Scientist: How does a nanobody grip a surface where exposed tryptophans and a leucine lie among charged side chains? It has to cover the greasy patches while giving the polar groups partners in place of water. The target is a nuclear transport factor 2 family protein from Thermoleophilia.

Target sequence: MGAHLDHIRSYYEALNTGDADLVASHFTDDATHFYTRLGPHRGREIADNAKWGVEVADGQWWMEHGIESGDEAVIEWTMTWRDPKSGEKRLNRGTEWFRLDADGKITEIRAYHHGDPKNPQGDLIGFDHEDRGYTMMKDWKPPR

Starting nanobody, numbered sequentially rather than by an antibody scheme: EVQLVESGGGLVQAGGSLRLSCVASGISVKLLIVAWYRQPPGNERDWVATINPKYANYADSVKGRFTVSRDNAKNTLYLQMNSLEPEDTATYYCWDFLYDIWGQGTLVTVSS

Predicted complex (target, then binder):
């Protein structure tokens, strides 16, 4: 696993701590996180929004697999969270593309979410996630 | 159930101002990330602004002219639109990221 993937794994681990300072240490001050259905978050906003997701919804991110080339990397992720209104456990799958600078800091994240209401988790049809070692809802131990 | 209802649209002359409201029910707005979108006649919905509990972000085309805010006591989000231009004419929607819920929209028409 290359240095960029090691850094990105550290970033995902930091997200799960809810420590915004630790999260923010992984990217540049003007780093931008783009979403398919939200406007972008910039710099410290990325870290503070992640902290809020942990505090409000018990959010956890799992880095399933990744590939890096040059100053780019792509990650498959799983996110588990709890609906703050109903308490129901939820799971989502997706991908994120990363760009990094010469110092190895993240400068850009592009998050791709599946938007099909008939498949809200974004599971791959015909793909045995559990047998292939992907995170399942049962692997998540929320604090509450 | 979580619902969003927009209001405050209307006809306004170029250079004018208008405030839109997005009233949430079924959950406190402090638990939501909400985006404002607009759909110009015959076009796709375009992102305008996002507000979460701590920050607000804007599309370049509205930055410095539009402001989002939240009133937790009224469970309402606002879009304050200043220095309006004819190209701001659109149906404006609020949208909730967490539950993927849209309001029904409110029409803003900016005349020359």

Colleague: The site spans a target helix bearing Glu45, Asp48 and Trp52, a loop from Arg37 to Arg42, and a stretch from Trp81 to Lys85. Every structure and binding change here is a computational prediction, not an observation.

Scientist: What do N57D and F97L do together?

Colleague: In the binder, CDR2's Asn57 hydrogen-bonds to target Glu45, and CDR3's Phe97 rests on target Leu38. The pair is predicted to weaken binding. Leu97 keeps its contact, but Asp57 puts a negative charge beside Glu45. Repulsion is plausible, though neither substitution is isolated.

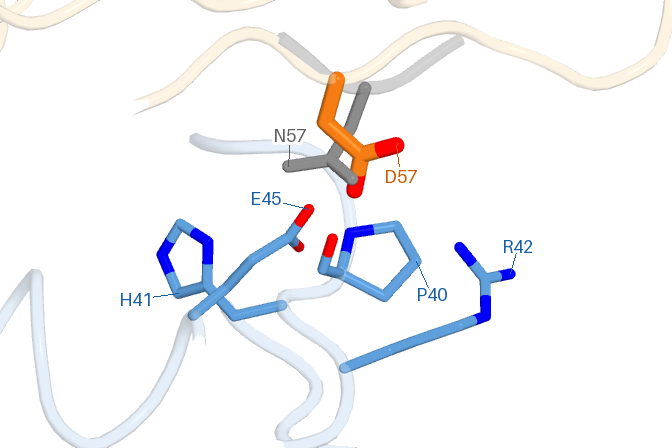
N57D near target His41 and Glu45, with the old side chain gray, the new one orange and target residues blue. The close-ups each come from a single predicted structure, whose polar contacts are dashed; the text follows the consensus of the predictions, so the two can differ.

Scientist: And L32W with I33P, in CDR1?

Colleague: Leu32 grazes target Trp52, while Ile33 lies against it and Leu38. Predicted affinity is lower. Trp32 reaches the target's Trp52 and Pro84, but Pro33 scarcely meets Trp52. Proline may also distort the backbone.

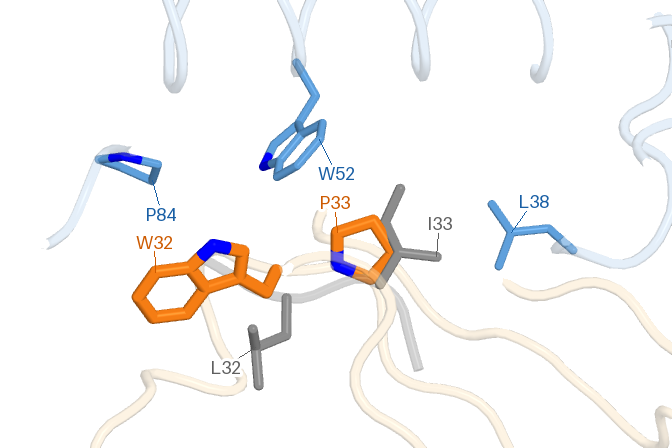
L32W and I33P beside target Leu38, Trp52 and Pro84.

Scientist: What about L32E, T50V and W95F?

Colleague: Besides Leu32's light contact, CDR2's Thr50 hydrogen-bonds to the target's Gly39 backbone, and CDR3's Trp95 covers its Arg37 and Leu38. These substitutions are predicted to destabilize the complex. Glu32 remains marginal, Val50 has no hydroxyl for the bond, and the smaller Phe95 loses Leu38. Either loss could matter.

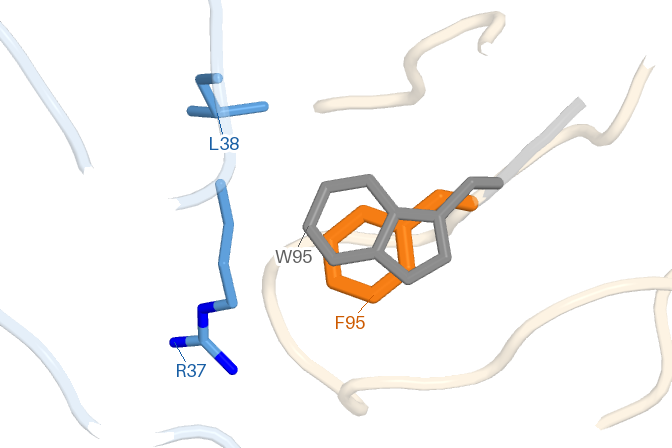
W95F with target Arg37 and Leu38.

Scientist: Binder Asn52 hydrogen-bonds to target Asn49. How does N52Q compare?

Colleague: Predicted affinity is about the same. The longer amide keeps that bond and also reaches target His41, for no evident gain. The starting design remains the parent, our best so far.

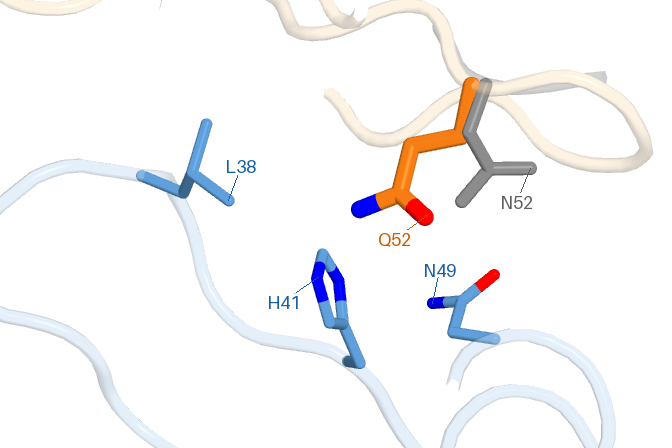
N52Q among target Leu38, His41 and Asn49.

Scientist: Suppose the mutant combines I33Q, N52Y and L98P?

Colleague: That alters the Ile33 and Asn52 contacts, plus CDR3's Leu98, which sits against target Trp81 and Pro84. The combination is predicted to weaken binding. Gln33 bonds to target Asn49, and Tyr52 to its Gly39 and His41. However, contacts with Leu38 and Pro84 go, as does binder Lys54's salt bridge to target Asp48. The new hydrogen bonds apparently cannot compensate.

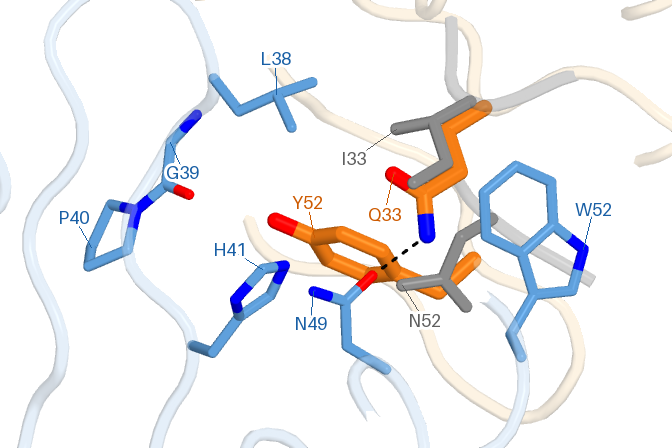
N52Y and I33Q near target Gly39, His41, Asn49 and Trp52.

Scientist: What happens with P53R and K54F in CDR2?

Colleague: Pro53 leans on target Trp52, and Lys54 makes that bridge to Asp48. Predicted affinity is higher, and this mutant becomes the parent. Arg53 only brushes the helix, but Phe54 spreads across the target's Asp48, Lys51, Trp52 and Glu55. Charged side chains have hydrocarbon stems, which together with tryptophan can seat a ring.

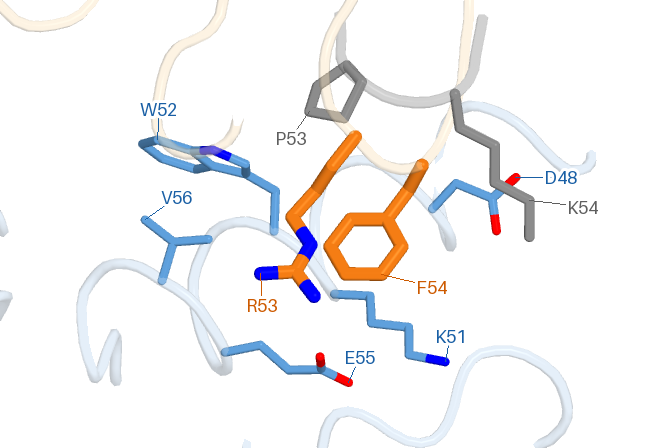
K54F and P53R against target Asp48, Lys51, Trp52, Glu55 and Val56.

Scientist: What if F54K exchanges that ring for lysine again, leaving Arg53?

Colleague: The reversal is predicted to destabilize the complex. Lys54 regains its bridge to target Asp48, and Arg53 pairs with target Glu55, but the ring's broad contact is gone. This isolates Phe54's contribution: covering the helix seems worth more than exposed salt bridges, which compete with water.

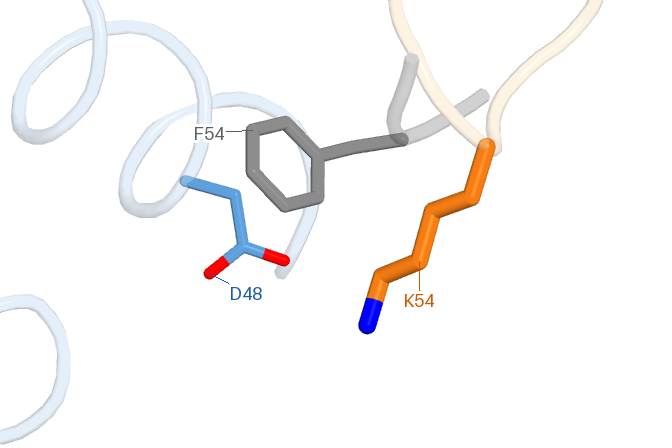
F54K near target Asp48, with the old binder laid onto the new pose.

Scientist: How about F54Y with Y99P?

Colleague: Phe54 covers the helix, while CDR3's Tyr99 lies against target Asp83 and hydrogen-bonds to it and the Lys85 backbone. Predicted affinity is much lower. Tyr54 keeps most ring contacts and bonds to target Glu55, whereas Pro99 merely rests on Lys85. That makes proline the likelier cause, though this pair cannot settle it.

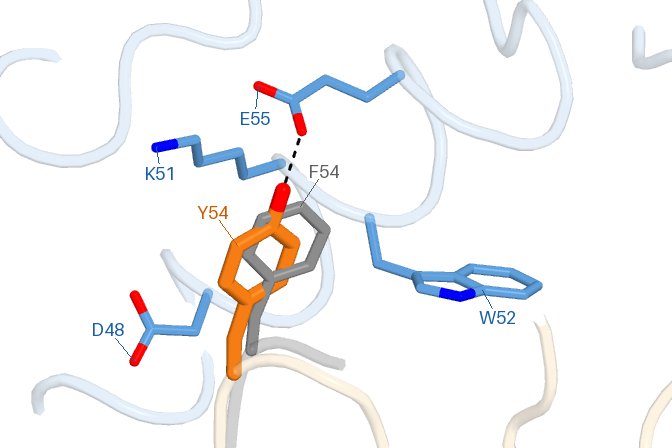
F54Y beside target Asp48, Lys51, Trp52 and Glu55.

Scientist: CDR1's Gly26 makes a backbone hydrogen bond to target Lys85. What does G26F do?

Colleague: It is predicted to leave binding essentially unchanged. Phe26 only skims Lys85 and the bond disappears, suggesting that this contact is dispensable. The parent stays.

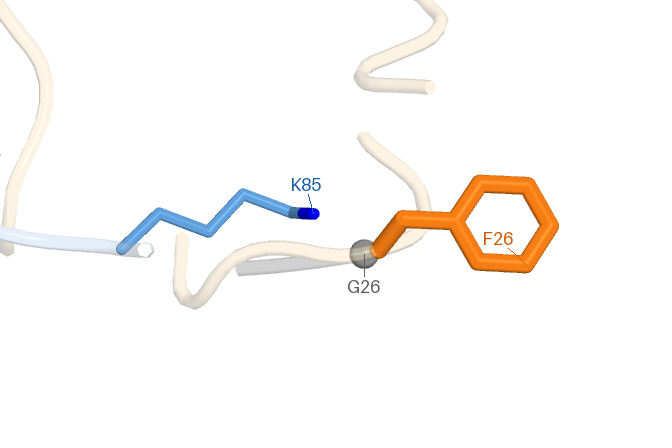
G26F next to target Lys85.

Scientist: And F54L with L98K?

Colleague: In this parent, Phe54 covers the helix and Leu98 nestles among target Trp52, Trp81 and Pro84. The pair is predicted to weaken binding sharply. No reliable arrangement emerges, so the new contacts are unknown. Putting charge among those rings could be costly, as could losing the aromatic face at 54.

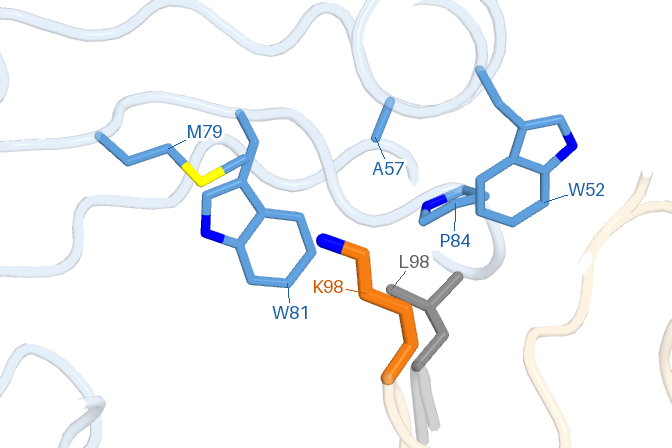
L98K with target Trp52, Ala57, Met79, Trp81 and Pro84.

Scientist: What about Y99P alone, replacing the tyrosine that bonds to target Asp83 and Lys85?

Colleague: Predicted affinity is far lower, and the binder's placement is uncertain. Proline lacks tyrosine's aromatic ring, hydroxyl and backbone NH, and it constrains the loop. This substitution could by itself explain the earlier result with F54Y.

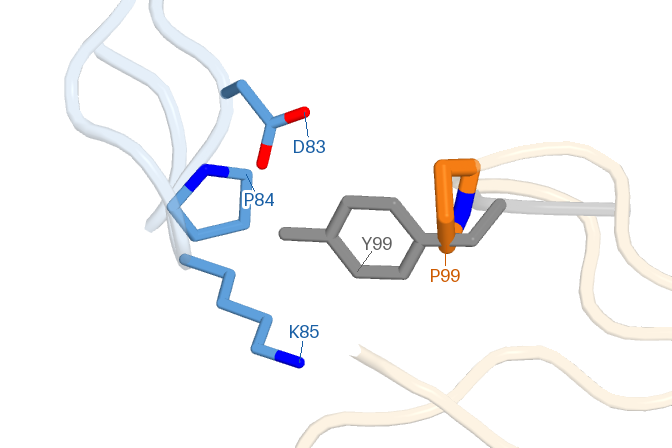
Y99P near target Asp83, Pro84 and Lys85.

Scientist: CDR3's Asp100 forms a salt bridge with target Arg37. How does D100G fare?

Colleague: It is predicted to destabilize the complex greatly. Gly100 makes no lasting contact, and binder Tyr99 loses its bond to target Lys85. The charge pair probably anchors CDR3, although glycine's flexibility may add to the cost.

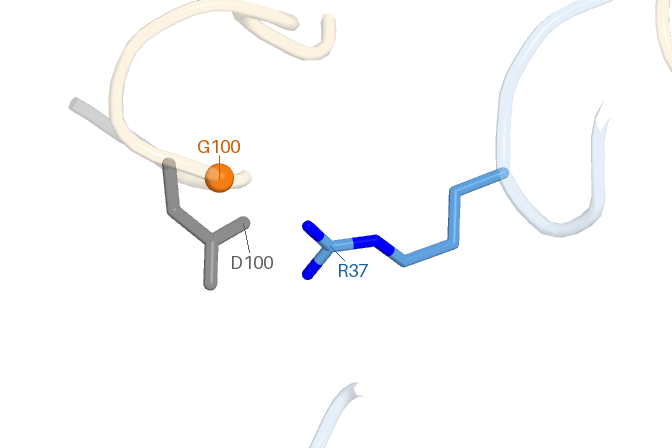
D100G and target Arg37.

Scientist: What if L31K accompanies F54K?

Colleague: CDR1's Leu31 touches target Val56 and makes a backbone hydrogen bond to Trp52, which Phe54 also covers. Predicted affinity drops steeply. Both lysines make only glancing contacts, and binder Tyr55 loses its bonds to target His41 and Asn49. The drop exceeds that of F54K alone, suggesting that position 31 also prefers a nonpolar residue.

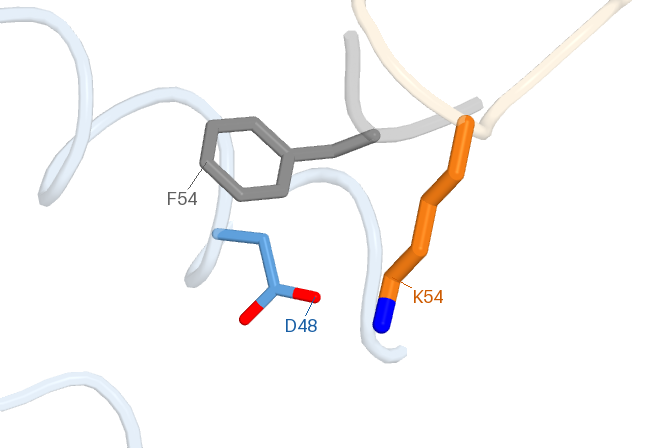
F54K beside target Asp48, with the old binder superimposed on the new pose.

Scientist: And F54R with N57V?

Colleague: Alongside Phe54's helix contacts, the parent's Asn57 bonds to target Glu45 and the Pro40 backbone. This mutant is predicted to weaken binding severely. Arg54 finds no stable partner, and Val57 cannot make those side-chain bonds. Both changes may contribute.

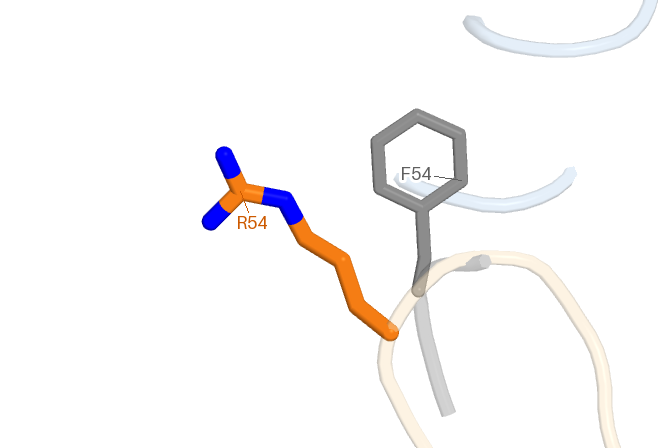
F54R, with the old binder laid onto the new pose and no target residue near enough to draw.

Scientist: In this parent, Ile33 rests against target Trp52. What does I33T do?

Colleague: The substitution is predicted to stabilize the complex, giving a new parent. Thr33 keeps the contact, and binder Phe97 now reaches Trp52 too. Threonine is branched like isoleucine but smaller, so it may leave room for that ring.

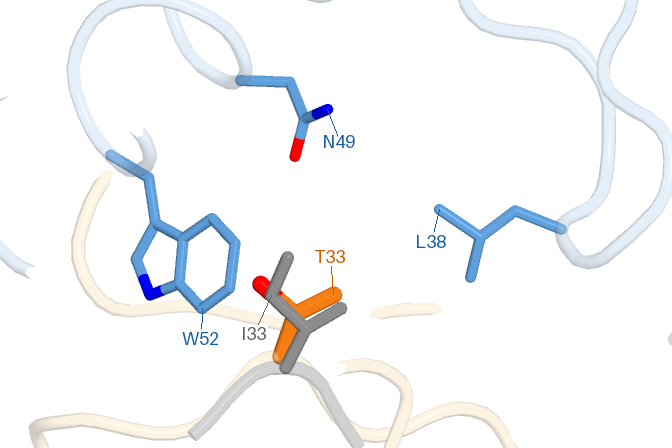
I33T among target Leu38, Asn49 and Trp52.

Scientist: CDR2's Tyr55 bonds to target His41 and Asn49 and also touches Glu45 and Asp48. What about Y55L?

Colleague: Predicted affinity hardly moves, so the parent stays. Leu55 loses the hydrogen bonds but still lies against His41, Glu45 and Asn49. Covering this patch appears sufficient.

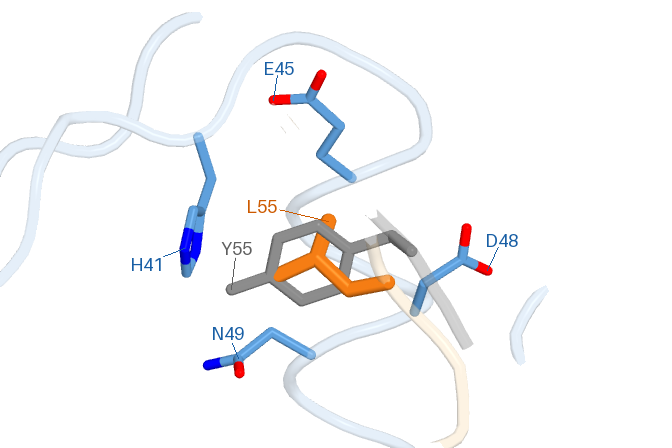
Y55L near target His41, Glu45, Asp48 and Asn49.

Scientist: And Y55L together with K30E and A56S?

Colleague: Tyr55 has those same partners, CDR1's Lys30 has no persistent contact, and CDR2's Ala56 grazes target Glu45. The trio is predicted to strengthen binding and is carried forward. Leu55 touches target His41 and Asn49, Glu30 stays clear, Ser56 remains marginal, and binder Ile27 gains contact with target Lys85. Since Y55L alone is neutral, the gain presumably involves K30E or A56S, but the contacts do not explain it well.

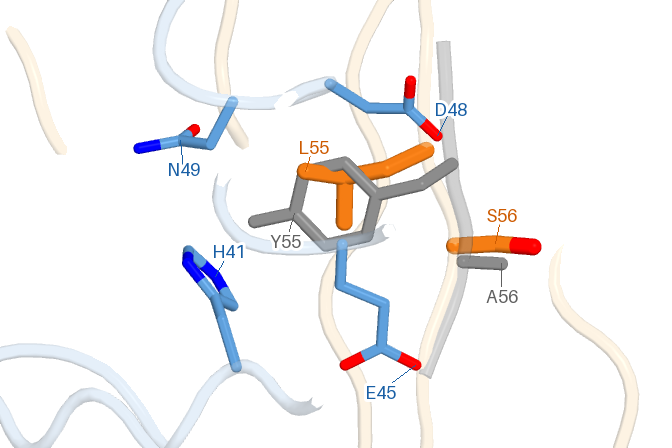
Y55L and A56S with target His41, Glu45, Asp48 and Asn49.

Scientist: Which design is best overall?

Colleague: That last mutant, carrying K30E, I33T, P53R, K54F, Y55L and A56S. Its predicted affinity is far higher than the starting design's, and its interface is modelled with confidence.

Final sequence: EVQLVESGGGLVQAGGSLRLSCVASGISVELLTVAWYRQPPGNERDWVATINRFLSNYADSVKGRFTVSRDNAKNTLYLQMNSLEPEDTATYYCWDFLYDIWGQGTLVTVSS

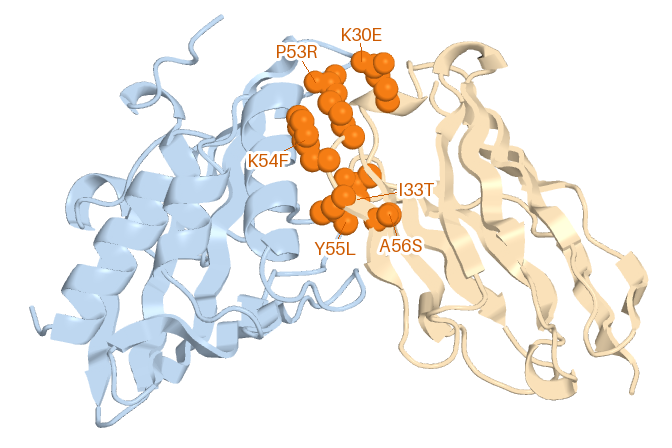
The final complex, with the target pale blue, the binder pale orange and side chains that differ from the start as orange spheres.

Scientist: So what does this target want from a binder?

Colleague: The predictions favor enclosing its Trp52 with well-fitted, largely nonpolar side chains. On the binder, that means phenylalanine at 54 across the helix, the smaller threonine at 33 with Phe97 alongside, and leucines at 31 and 98, the latter also reaching target Trp81 and Pro84.

They also favor particular polar anchors: binder Asp100 against target Arg37, and Tyr99 against Asp83 and Lys85. Keeping Asn57 opposite target Glu45 and Trp95 over Arg37 and Leu38 looks sensible, though those positions change only in combinations. There is more freedom at binder positions 26, 52 and 55.

The predictions argue against lysine at 54, proline at 99 and glycine at 100, and more tentatively against positive charge at 31 or 98 and an acid at 57. Extra hydrogen bonds or salt bridges are not expected to repay lost cover over the target's nonpolar surface.